Tuning a nanobody against a bacterial GRAM domain protein

The surface this nanobody covers is a largely hydrophobic patch of strands and loops, where aromatic rings lie among leucines, valines, prolines and a few polar side chains. It belongs to the target, a bacterial GRAM domain-containing protein. All structures and binding effects described here are computed rather than measured.

Target sequence: MIHLTHGEDILKEGVANLQKSVETVGGKLYLTNQRLVFRAHALNVQGGVTEIPLAQVCKLTKCWTKLFGVIPLYPNSLAISTHDNAVFRFVLFGRDSWRAAIAERIGTRA

Starting nanobody: EVQLVESGGGLVQPGGSLRLSCAASGFTGIFLGSSWVRQAPGKGLEWIGRIDDRGNTNYNPSLESLVTISRDNSKNTLYLQMNSLRAEDTATYYCARLVLIRDSGGYYHFMVVWGQGTTVTVSS

In silico complex, binder last:
Amino acid sequence: MIHLTHGEDILKEGVANLQKSVETVGGKLYLTNQRLVFRAHALNVQGGVTEIPLAQVCKLTKCWTKLFGVIPLYPNSLAISTHDNAVFRFVLFGRDSWRAAIAERIGTRA
Amino acid sequence: EVQLVESGGGLVQPGGSLRLSCAASGFTGIFLGSSWVRQAPGKGLEWIGRIDDRGNTNYNPSLESLVTISRDNSKNTLYLQMNSLRAEDTATYYCARLVLIRDSGGYYHFMVVWGQGTTVTVSS
Repeated sequence: MIHLTHGEDILKEGVANLQKSVETVGGKLYLTNQRLVFRAHALNVQGGVTEIPLAQVCKLTKCWTKLFGVIPLYPNSLAISTHDNAVFRFVLFGRDSWRAAIAERIGTRA
Repeated sequence: EVQLVESGGGLVQPGGSLRLSCAASGFTGIFLGSSWVRQAPGKGLEWIGRIDDRGNTNYNPSLESLVTISRDNSKNTLYLQMNSLRAEDTATYYCARLVLIRDSGGYYHFMVVWGQGTTVTVSS
């Protein structure tokens, strides 16, 4: 469960892993009409929540899930790039559906 | 807990062949994609190839003619067949896998696992 702001609705949710360096963090990814929110299963709201405002998203790239950035395993990751040059890599079920849903909200034709 | 164990390494003469195995234990989920990698003494990791849950393979182009990756789903085992071995193939060989696993809370999540390696020495 995530705490919604005024006028905010959940549009899509699902299990995901946020990929950090040598480990992946299991949790749930939420798309709302305002932001992407990742909530880790094992952490509290303050320590286990990653928020990406939709206004900050500039690029959505399908990519491979890799060990150490080198060893390709499976083509089920989506990289979300922001205007401040951060990149958030999520391992997902149905990454094409996620990419399309996010793109629709940010107005990207591609 | 999921553990991968590589086996089948050893001493082999140049020109020989060898089949390595990667067996899983403690596994109650689904393997999605798997790779073989190697590390020669004093060198970095070299990707050999991969196989996915549908049986599709991709190989490092420099090794493609020398190697074949296969699996036996009934034994949760991954294989690497190597032919025409040379001294430069001396390395520790590792398997790495992406798994879909169900945790104690009933949630599915992805996990990357890999083994301790098996050593192949190609020498006359």

Numbering runs sequentially along each chain, not by an antibody scheme. The nanobody meets the target with its variable loops, CDR1, CDR2 and CDR3, and with part of its framework. Each mutant is built from and compared with the parent, the best design so far, and its substitutions carry forward only if it becomes the new parent.

1. Q: What does Gly33→Trp do in CDR1? A: It is predicted to diminish binding sharply. The parent's glycine only grazes target Leu73 and Tyr74, and with tryptophan the model finds no reliable binding arrangement. There may be no room here for a large side chain.

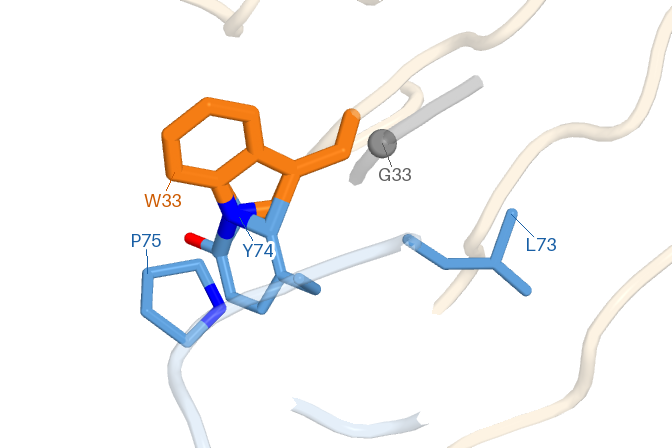
Gly33→Trp beside target Leu73, Tyr74 and Pro75, with the old side chain in gray, the new one in orange and target residues in blue. Dashes in these pictures mark polar contacts in a single prediction; only those that persist from model to model count as bonds in the text.

2. Q: How does Gly33→Ile fare at the same spot? A: This mutant is far less likely to bind, by the model. Isoleucine is smaller than tryptophan, yet the complex again becomes uncertain. Glycine's light touch on target Leu73 and Tyr74 need not signal a cavity waiting to be filled.

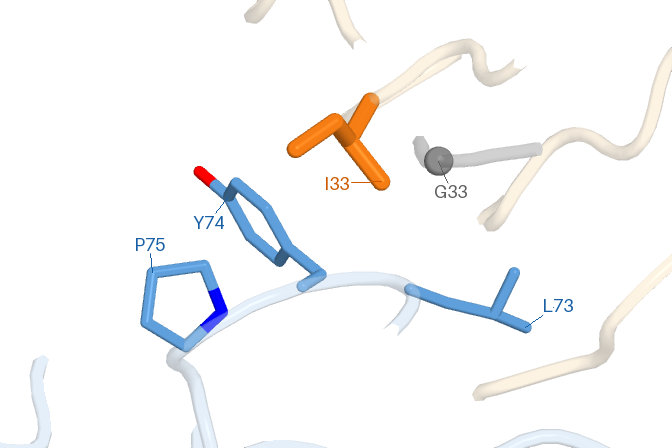
Gly33→Ile with target Leu73, Tyr74 and Pro75.

3. Q: What about Ser35→Ile, also in CDR1? A: It is computed to be strongly unfavorable. Serine hydrogen-bonds to the backbone of target Pro72, whereas the mutant cannot be placed with confidence. Trading a small hydroxyl-bearing side chain for hydrocarbon bulk probably spoils that fit.

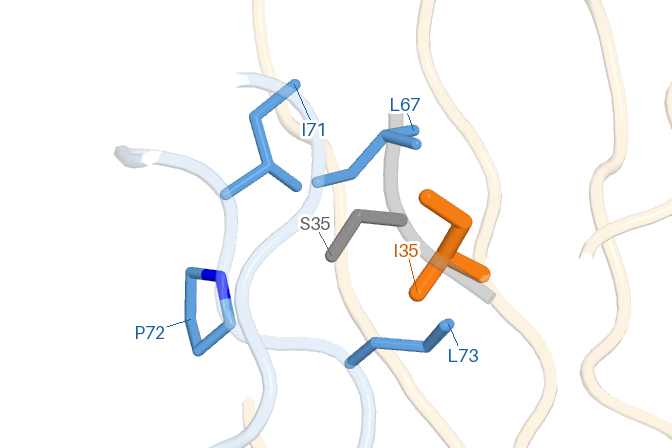
Ser35→Ile near target Leu67, Ile71, Pro72 and Leu73.

4. Q: What follows from Tyr107→Ser in CDR3? A: Predicted binding is about the same, and the parent stays. Tyrosine rests against target His41, while serine makes no lasting contact. Neighboring nanobody Tyr108 gains packing against target Phe93, which may offset the loss.

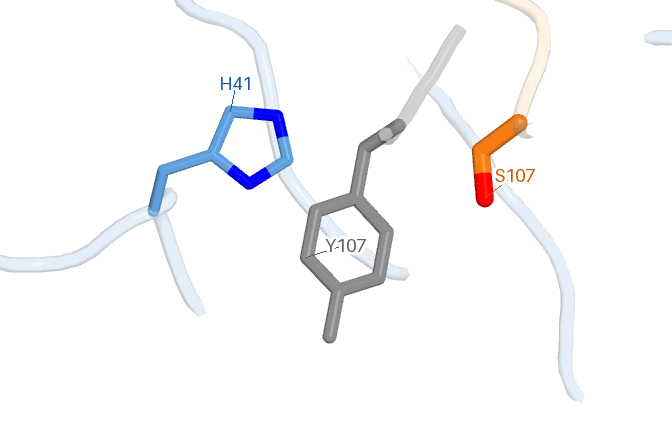
Tyr107→Ser beside target His41.

5. Q: Does Ser34→Gly in CDR1 change anything? A: It is computed to be roughly neutral and is not kept. Either residue merely brushes target Leu73. Nanobody Arg50 loses its hydrogen bond to the backbone of that leucine, apparently at little cost.

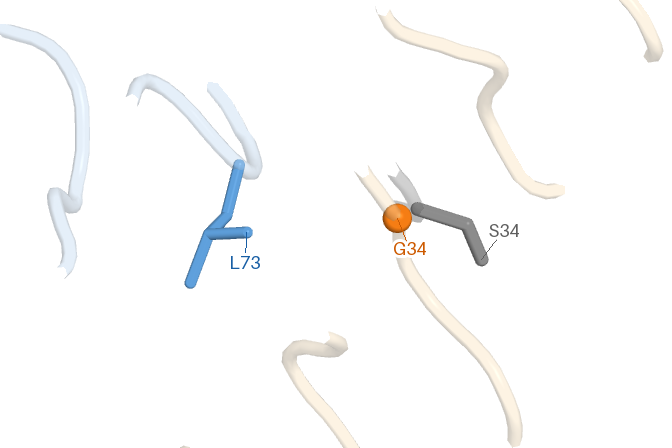
Ser34→Gly beside target Leu73.

6. Q: What does Val112→Ile do in CDR3? A: It is predicted to boost binding, and this mutant becomes the parent. Both side chains nestle against target Leu67 and Leu73. Since the partners are unchanged, the likely explanation is that an extra carbon fills this hydrophobic space more completely.

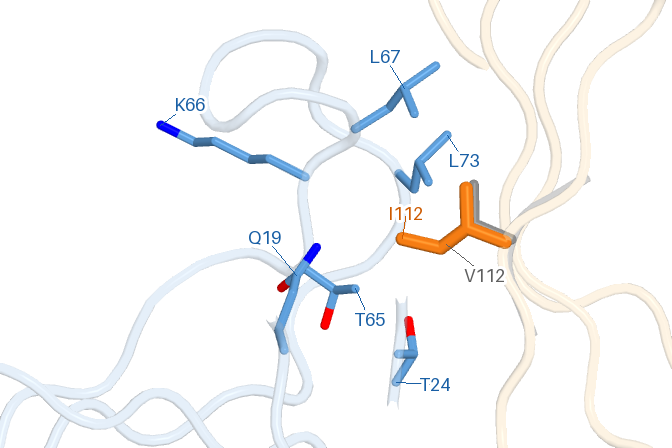
Val112→Ile among target Thr65, Leu67 and Leu73.

7. Q: How does Leu98→Phe in CDR3 fare? A: By the model, the mutant is much less likely to bind. Leucine lies against target Thr65, Leu73 and Tyr74, and phenylalanine keeps these partners while adding Asn76. The contacts alone do not explain the drop, though a rigid, flat ring may suit the space poorly.

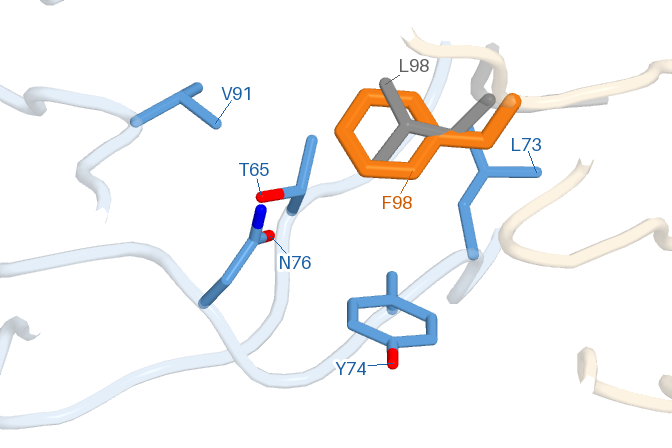
Leu98→Phe with target Thr65, Leu73, Tyr74 and Asn76.

8. Q: What happens when Gly33→Leu in CDR1, Asp53→Phe in CDR2, and Val99→Leu and Leu100→Ile in CDR3 come together? A: The set is computed to be highly unfavorable, leaving no dependable model of the complex. Phenylalanine cannot make Asp53's hydrogen bond to target Tyr74, and position 33 again gains bulk. Either could matter, but their effects cannot be separated from the rest.

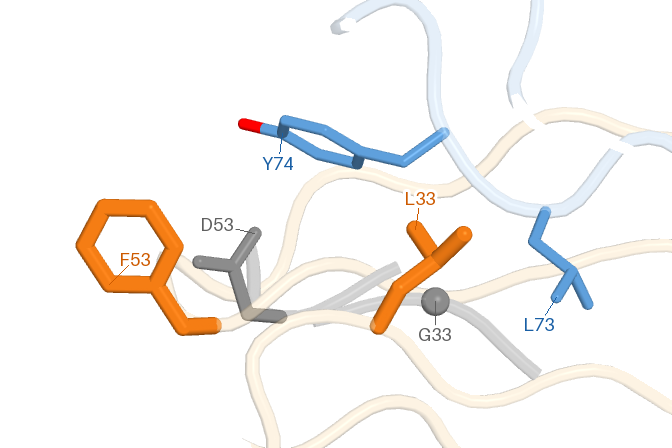
Gly33→Leu and Asp53→Phe near target Leu73 and Tyr74.

9. Q: And Gly33→Tyr on its own? A: It is predicted to diminish binding greatly. Glycine's faint contact with target Leu73 and Tyr74 gives way to an uncertain complex. A polar hydroxyl on the ring does not appear to make the bulk acceptable.

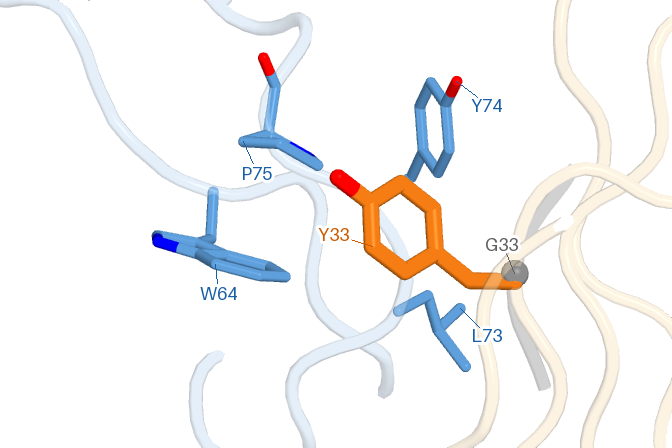
Gly33→Tyr, laid onto the earlier design's pose, with target Trp64, Leu73, Tyr74 and Pro75.

10. Q: What is the effect of Ser35→Leu in CDR1? A: The model rates this mutant far less likely to bind. Leucine touches target Leu73 but gives up the hydrogen bond to Pro72. Nanobody Trp47 shifts from target Pro72 to Ile71, and nanobody Arg50 moves its hydrogen bond from the backbone of target Leu73 to that of Pro72. The larger side chain seems to push this stretch out of register.

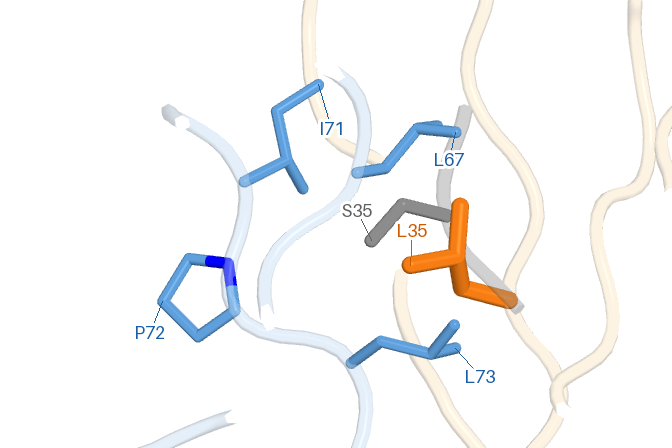
Ser35→Leu with target Leu67, Ile71, Pro72 and Leu73.

11. Q: How does Ile112→Leu in CDR3 compare? A: Predicted binding is essentially unchanged, so isoleucine stays. Leucine keeps the packing with target Leu67 and Leu73 and also reaches Thr24 and Thr65. The two isomers probably fill the space about equally well, despite leucine's extra neighbors.

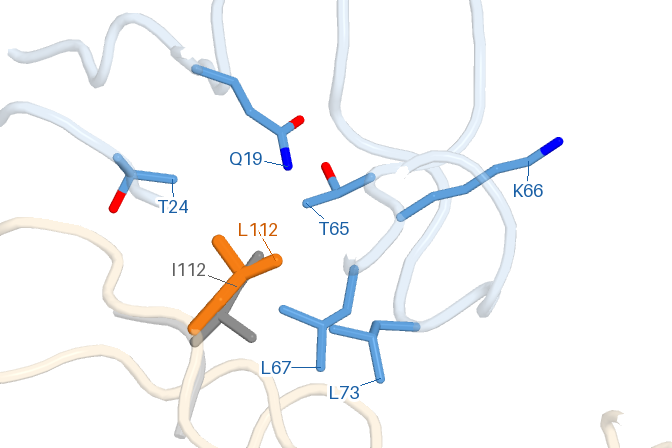
Ile112→Leu among target Thr24, Thr65, Leu67 and Leu73.

12. Q: What comes of Gly33→Phe in CDR1? A: It is computed to be very unfavorable. Where glycine sits lightly by target Leu73 and Tyr74, phenylalanine leaves the nanobody without a convincing placement. The position may need glycine's small size, its backbone freedom, or both.

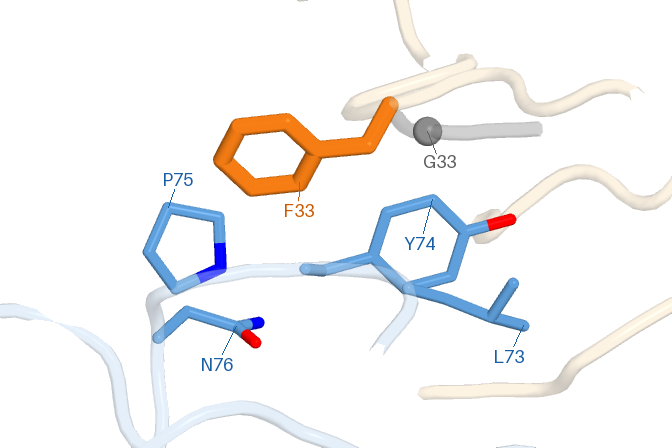
Gly33→Phe near target Leu73, Tyr74, Pro75 and Asn76.

13. Q: What about Leu32→Phe in CDR1 with Arg97→Lys, Leu98→Phe and Leu100→Val in CDR3? A: Together they are predicted to diminish binding severely. The parent's Leu32 meets target Tyr74 and its Leu100 meets target Phe93, but the mutant's contacts are too uncertain to read. Leu98→Phe is costly alone and may contribute here, while the other substitutions cannot be judged individually.

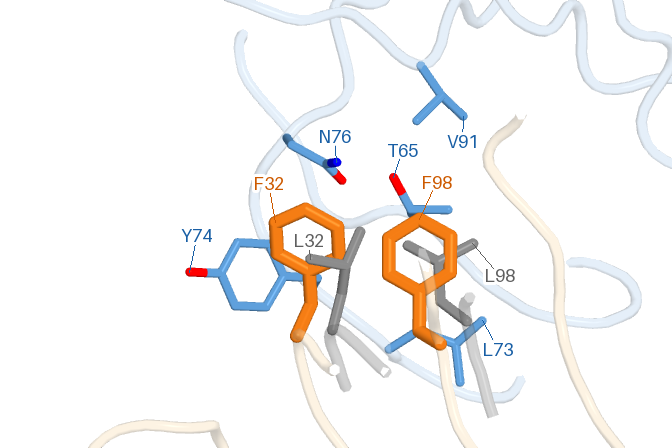
Leu98→Phe and Leu32→Phe with target Thr65, Leu73, Tyr74 and Asn76.

14. Q: What does Leu100→Tyr do in CDR3? A: The mutant is more likely to bind, by the model, and takes over as parent. Leucine and tyrosine both lean on target Phe93. An aromatic ring plausibly offers that phenylalanine a broader, better-matched surface.

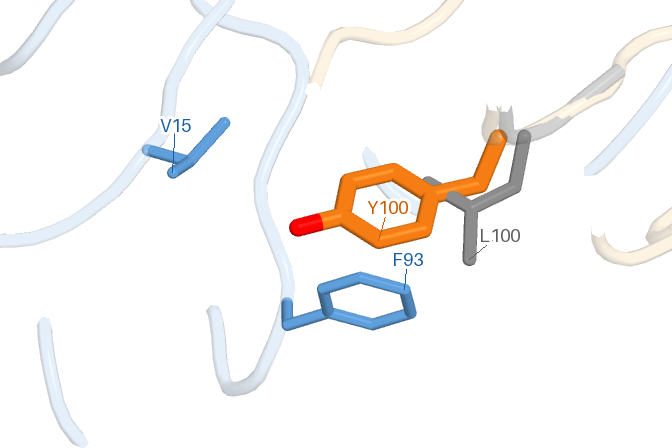
Leu100→Tyr beside target Val15 and Phe93.

15. Q: How does Phe110→Ser in CDR3 turn out? A: It is computed to be strongly unfavorable. Phenylalanine packs against target Asn17, Val91, Leu92 and Phe93. Serine loses that packing, although it keeps the backbone hydrogen bond to Asn17 and adds a side-chain one, and nanobody Ile112 now reaches target Thr24. These gains apparently cannot replace a ring covering a hydrophobic patch.

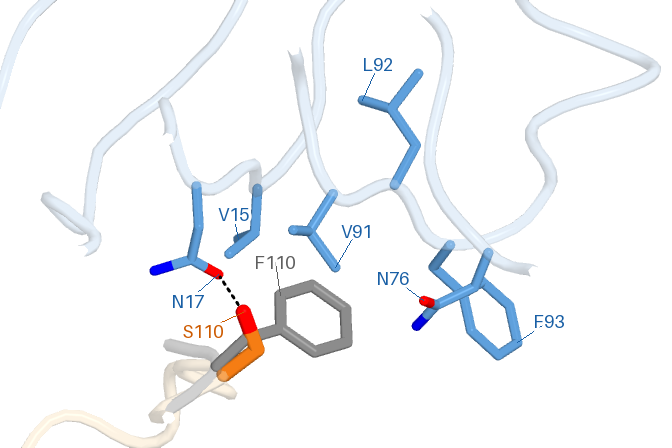
Phe110→Ser with target Asn17, Val91, Leu92 and Phe93.

16. Q: What happens with Val99→Leu, Tyr100→Phe, Tyr107→Asn and His109→Ser, all in CDR3? A: The combination is predicted to boost binding, and all four pass into the new parent. Phe100 keeps target Phe93 and adds Val15, while Asn107 retains the contact with target His41. Position 99 still has no steady partner, and position 109 still only skims the surface. Unchanged nanobody Tyr108 gains packing against target Val15 and a backbone hydrogen bond to His41. The loop may settle better as a whole, but no single substitution can take the credit.

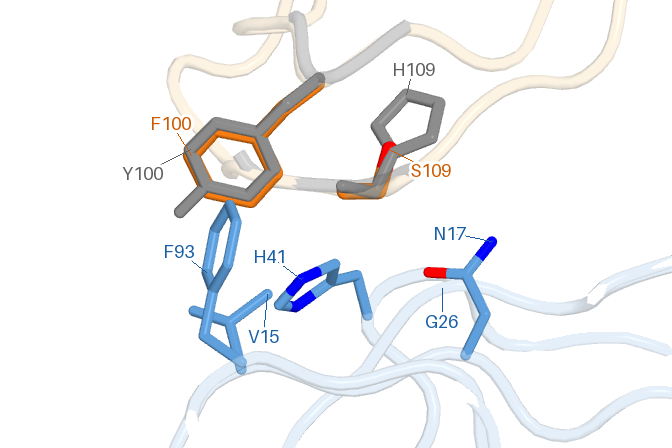
His109→Ser and Tyr100→Phe near target Val15, Asn17, His41 and Phe93.

17. Q: What results from Gly33→Arg and Ser34→Met in CDR1 plus Ser109→Asn and Phe110→Ser in CDR3? A: This mutant is far less likely to bind, by the model, and no trustworthy arrangement emerges. It both enlarges position 33 and removes the ring that covers target Val91, Leu92 and Phe93. Earlier mutants make those the likeliest causes.

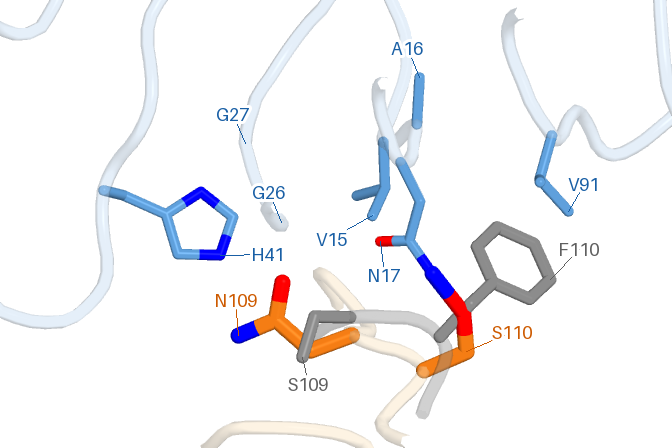
Phe110→Ser and Ser109→Asn with target Val15, Asn17, His41 and Val91.

18. Q: How do Arg50→Lys and Asp53→Tyr in CDR2 combine with Ala96→Asp and Leu98→Phe in CDR3? A: The result is computed to be highly unfavorable. Lys50 leaves target Trp64 and Leu73 for Tyr74 and Pro75. Tyr53 loses hold of target Tyr74, which hydrogen-bonds to nanobody Asp96 instead, and Phe98 trades target Thr65 and Leu73 for Asn76. Nanobody Ser35, Val37 and Trp47 also lose their contacts along target Ile71 and Pro72. This suggests a displaced interface, with the blame impossible to divide.

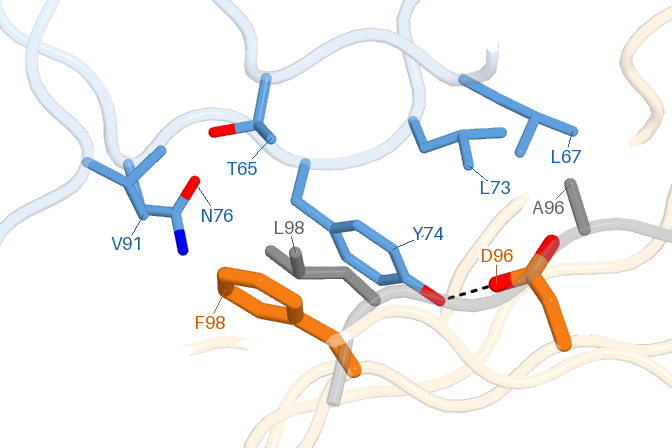
Leu98→Phe and Ala96→Asp among target Thr65, Leu67, Leu73, Tyr74 and Asn76.

19. Q: What does Leu98→Gly do in CDR3? A: It is predicted to diminish binding steeply. Leucine's packing with target Thr65, Leu73 and Tyr74 disappears. Elsewhere in the loop, Phe100 loses target Val15, Tyr108 loses its hydrogen bond to target His41, and Phe110 exchanges packing against target Asn17 for Thr65. Leucine probably both fits this space and braces the loop.

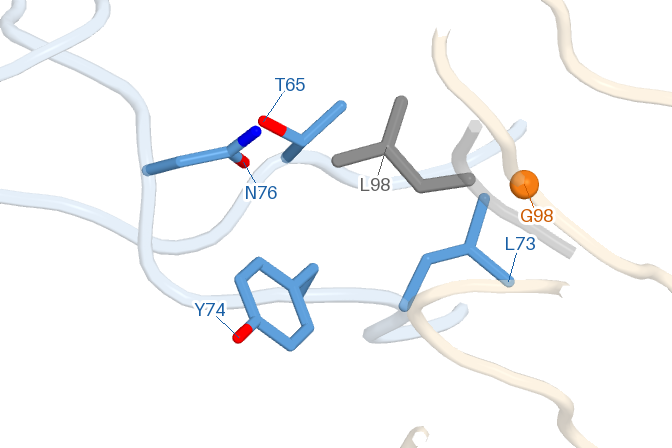
Leu98→Gly with target Thr65, Leu73, Tyr74 and Asn76.

The best design overall is mutant 16, which differs from the start by Val99→Leu, Leu100→Phe, Tyr107→Asn, His109→Ser and Val112→Ile. By the model, it is far more likely to bind than the starting nanobody, and its interface is predicted with confidence.

Final nanobody: EVQLVESGGGLVQPGGSLRLSCAASGFTGIFLGSSWVRQAPGKGLEWIGRIDDRGNTNYNPSLESLVTISRDNSKNTLYLQMNSLRAEDTATYYCARLLFIRDSGGNYSFMIVWGQGTTVTVSS

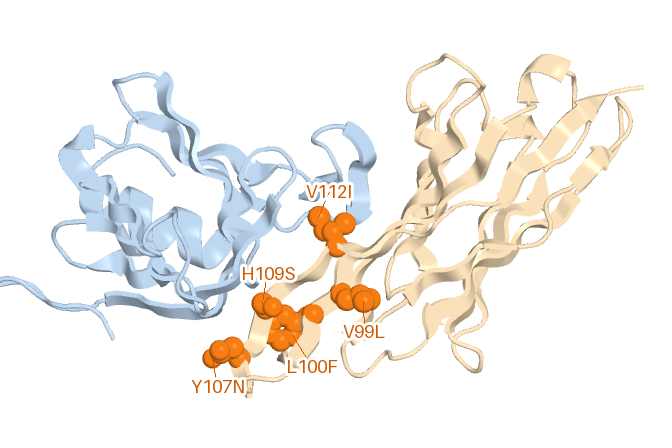
The whole final complex, with the target in pale blue, the nanobody in pale orange and side chains that differ from the start as orange spheres.

So what does this target want from a binder? The predictions favor well-fitted hydrophobic side chains in CDR3. That means leucine at 98 against target Thr65, Leu73 and Tyr74, and isoleucine or leucine at 112 against target Leu67 and Leu73. It also means an aromatic ring at 100 beside target Phe93, and phenylalanine at 110 over target Asn17, Val91, Leu92 and Phe93. Positions 34 and 107 look more forgiving.

Along the target stretch from Pro72 to Tyr74, the predictions favor small CDR1 residues: glycine at 33 and a hydrogen-bonding serine at 35. The best design also keeps Leu32, Asp52 and Asp53 around target Tyr74, and Arg50 against target Trp64. Its framework residues Val37, Leu45, Trp47 and Trp114 cover target Leu67, Phe68, Ile71 and Pro72, although none of these supporting positions is tested alone.

The predictions argue against adding bulk at 33 or 35, swapping Leu98 for phenylalanine or glycine, and giving up the ring at 110 for a hydrogen bond. On this surface, a side chain's fit appears to matter more than how many neighbors it touches.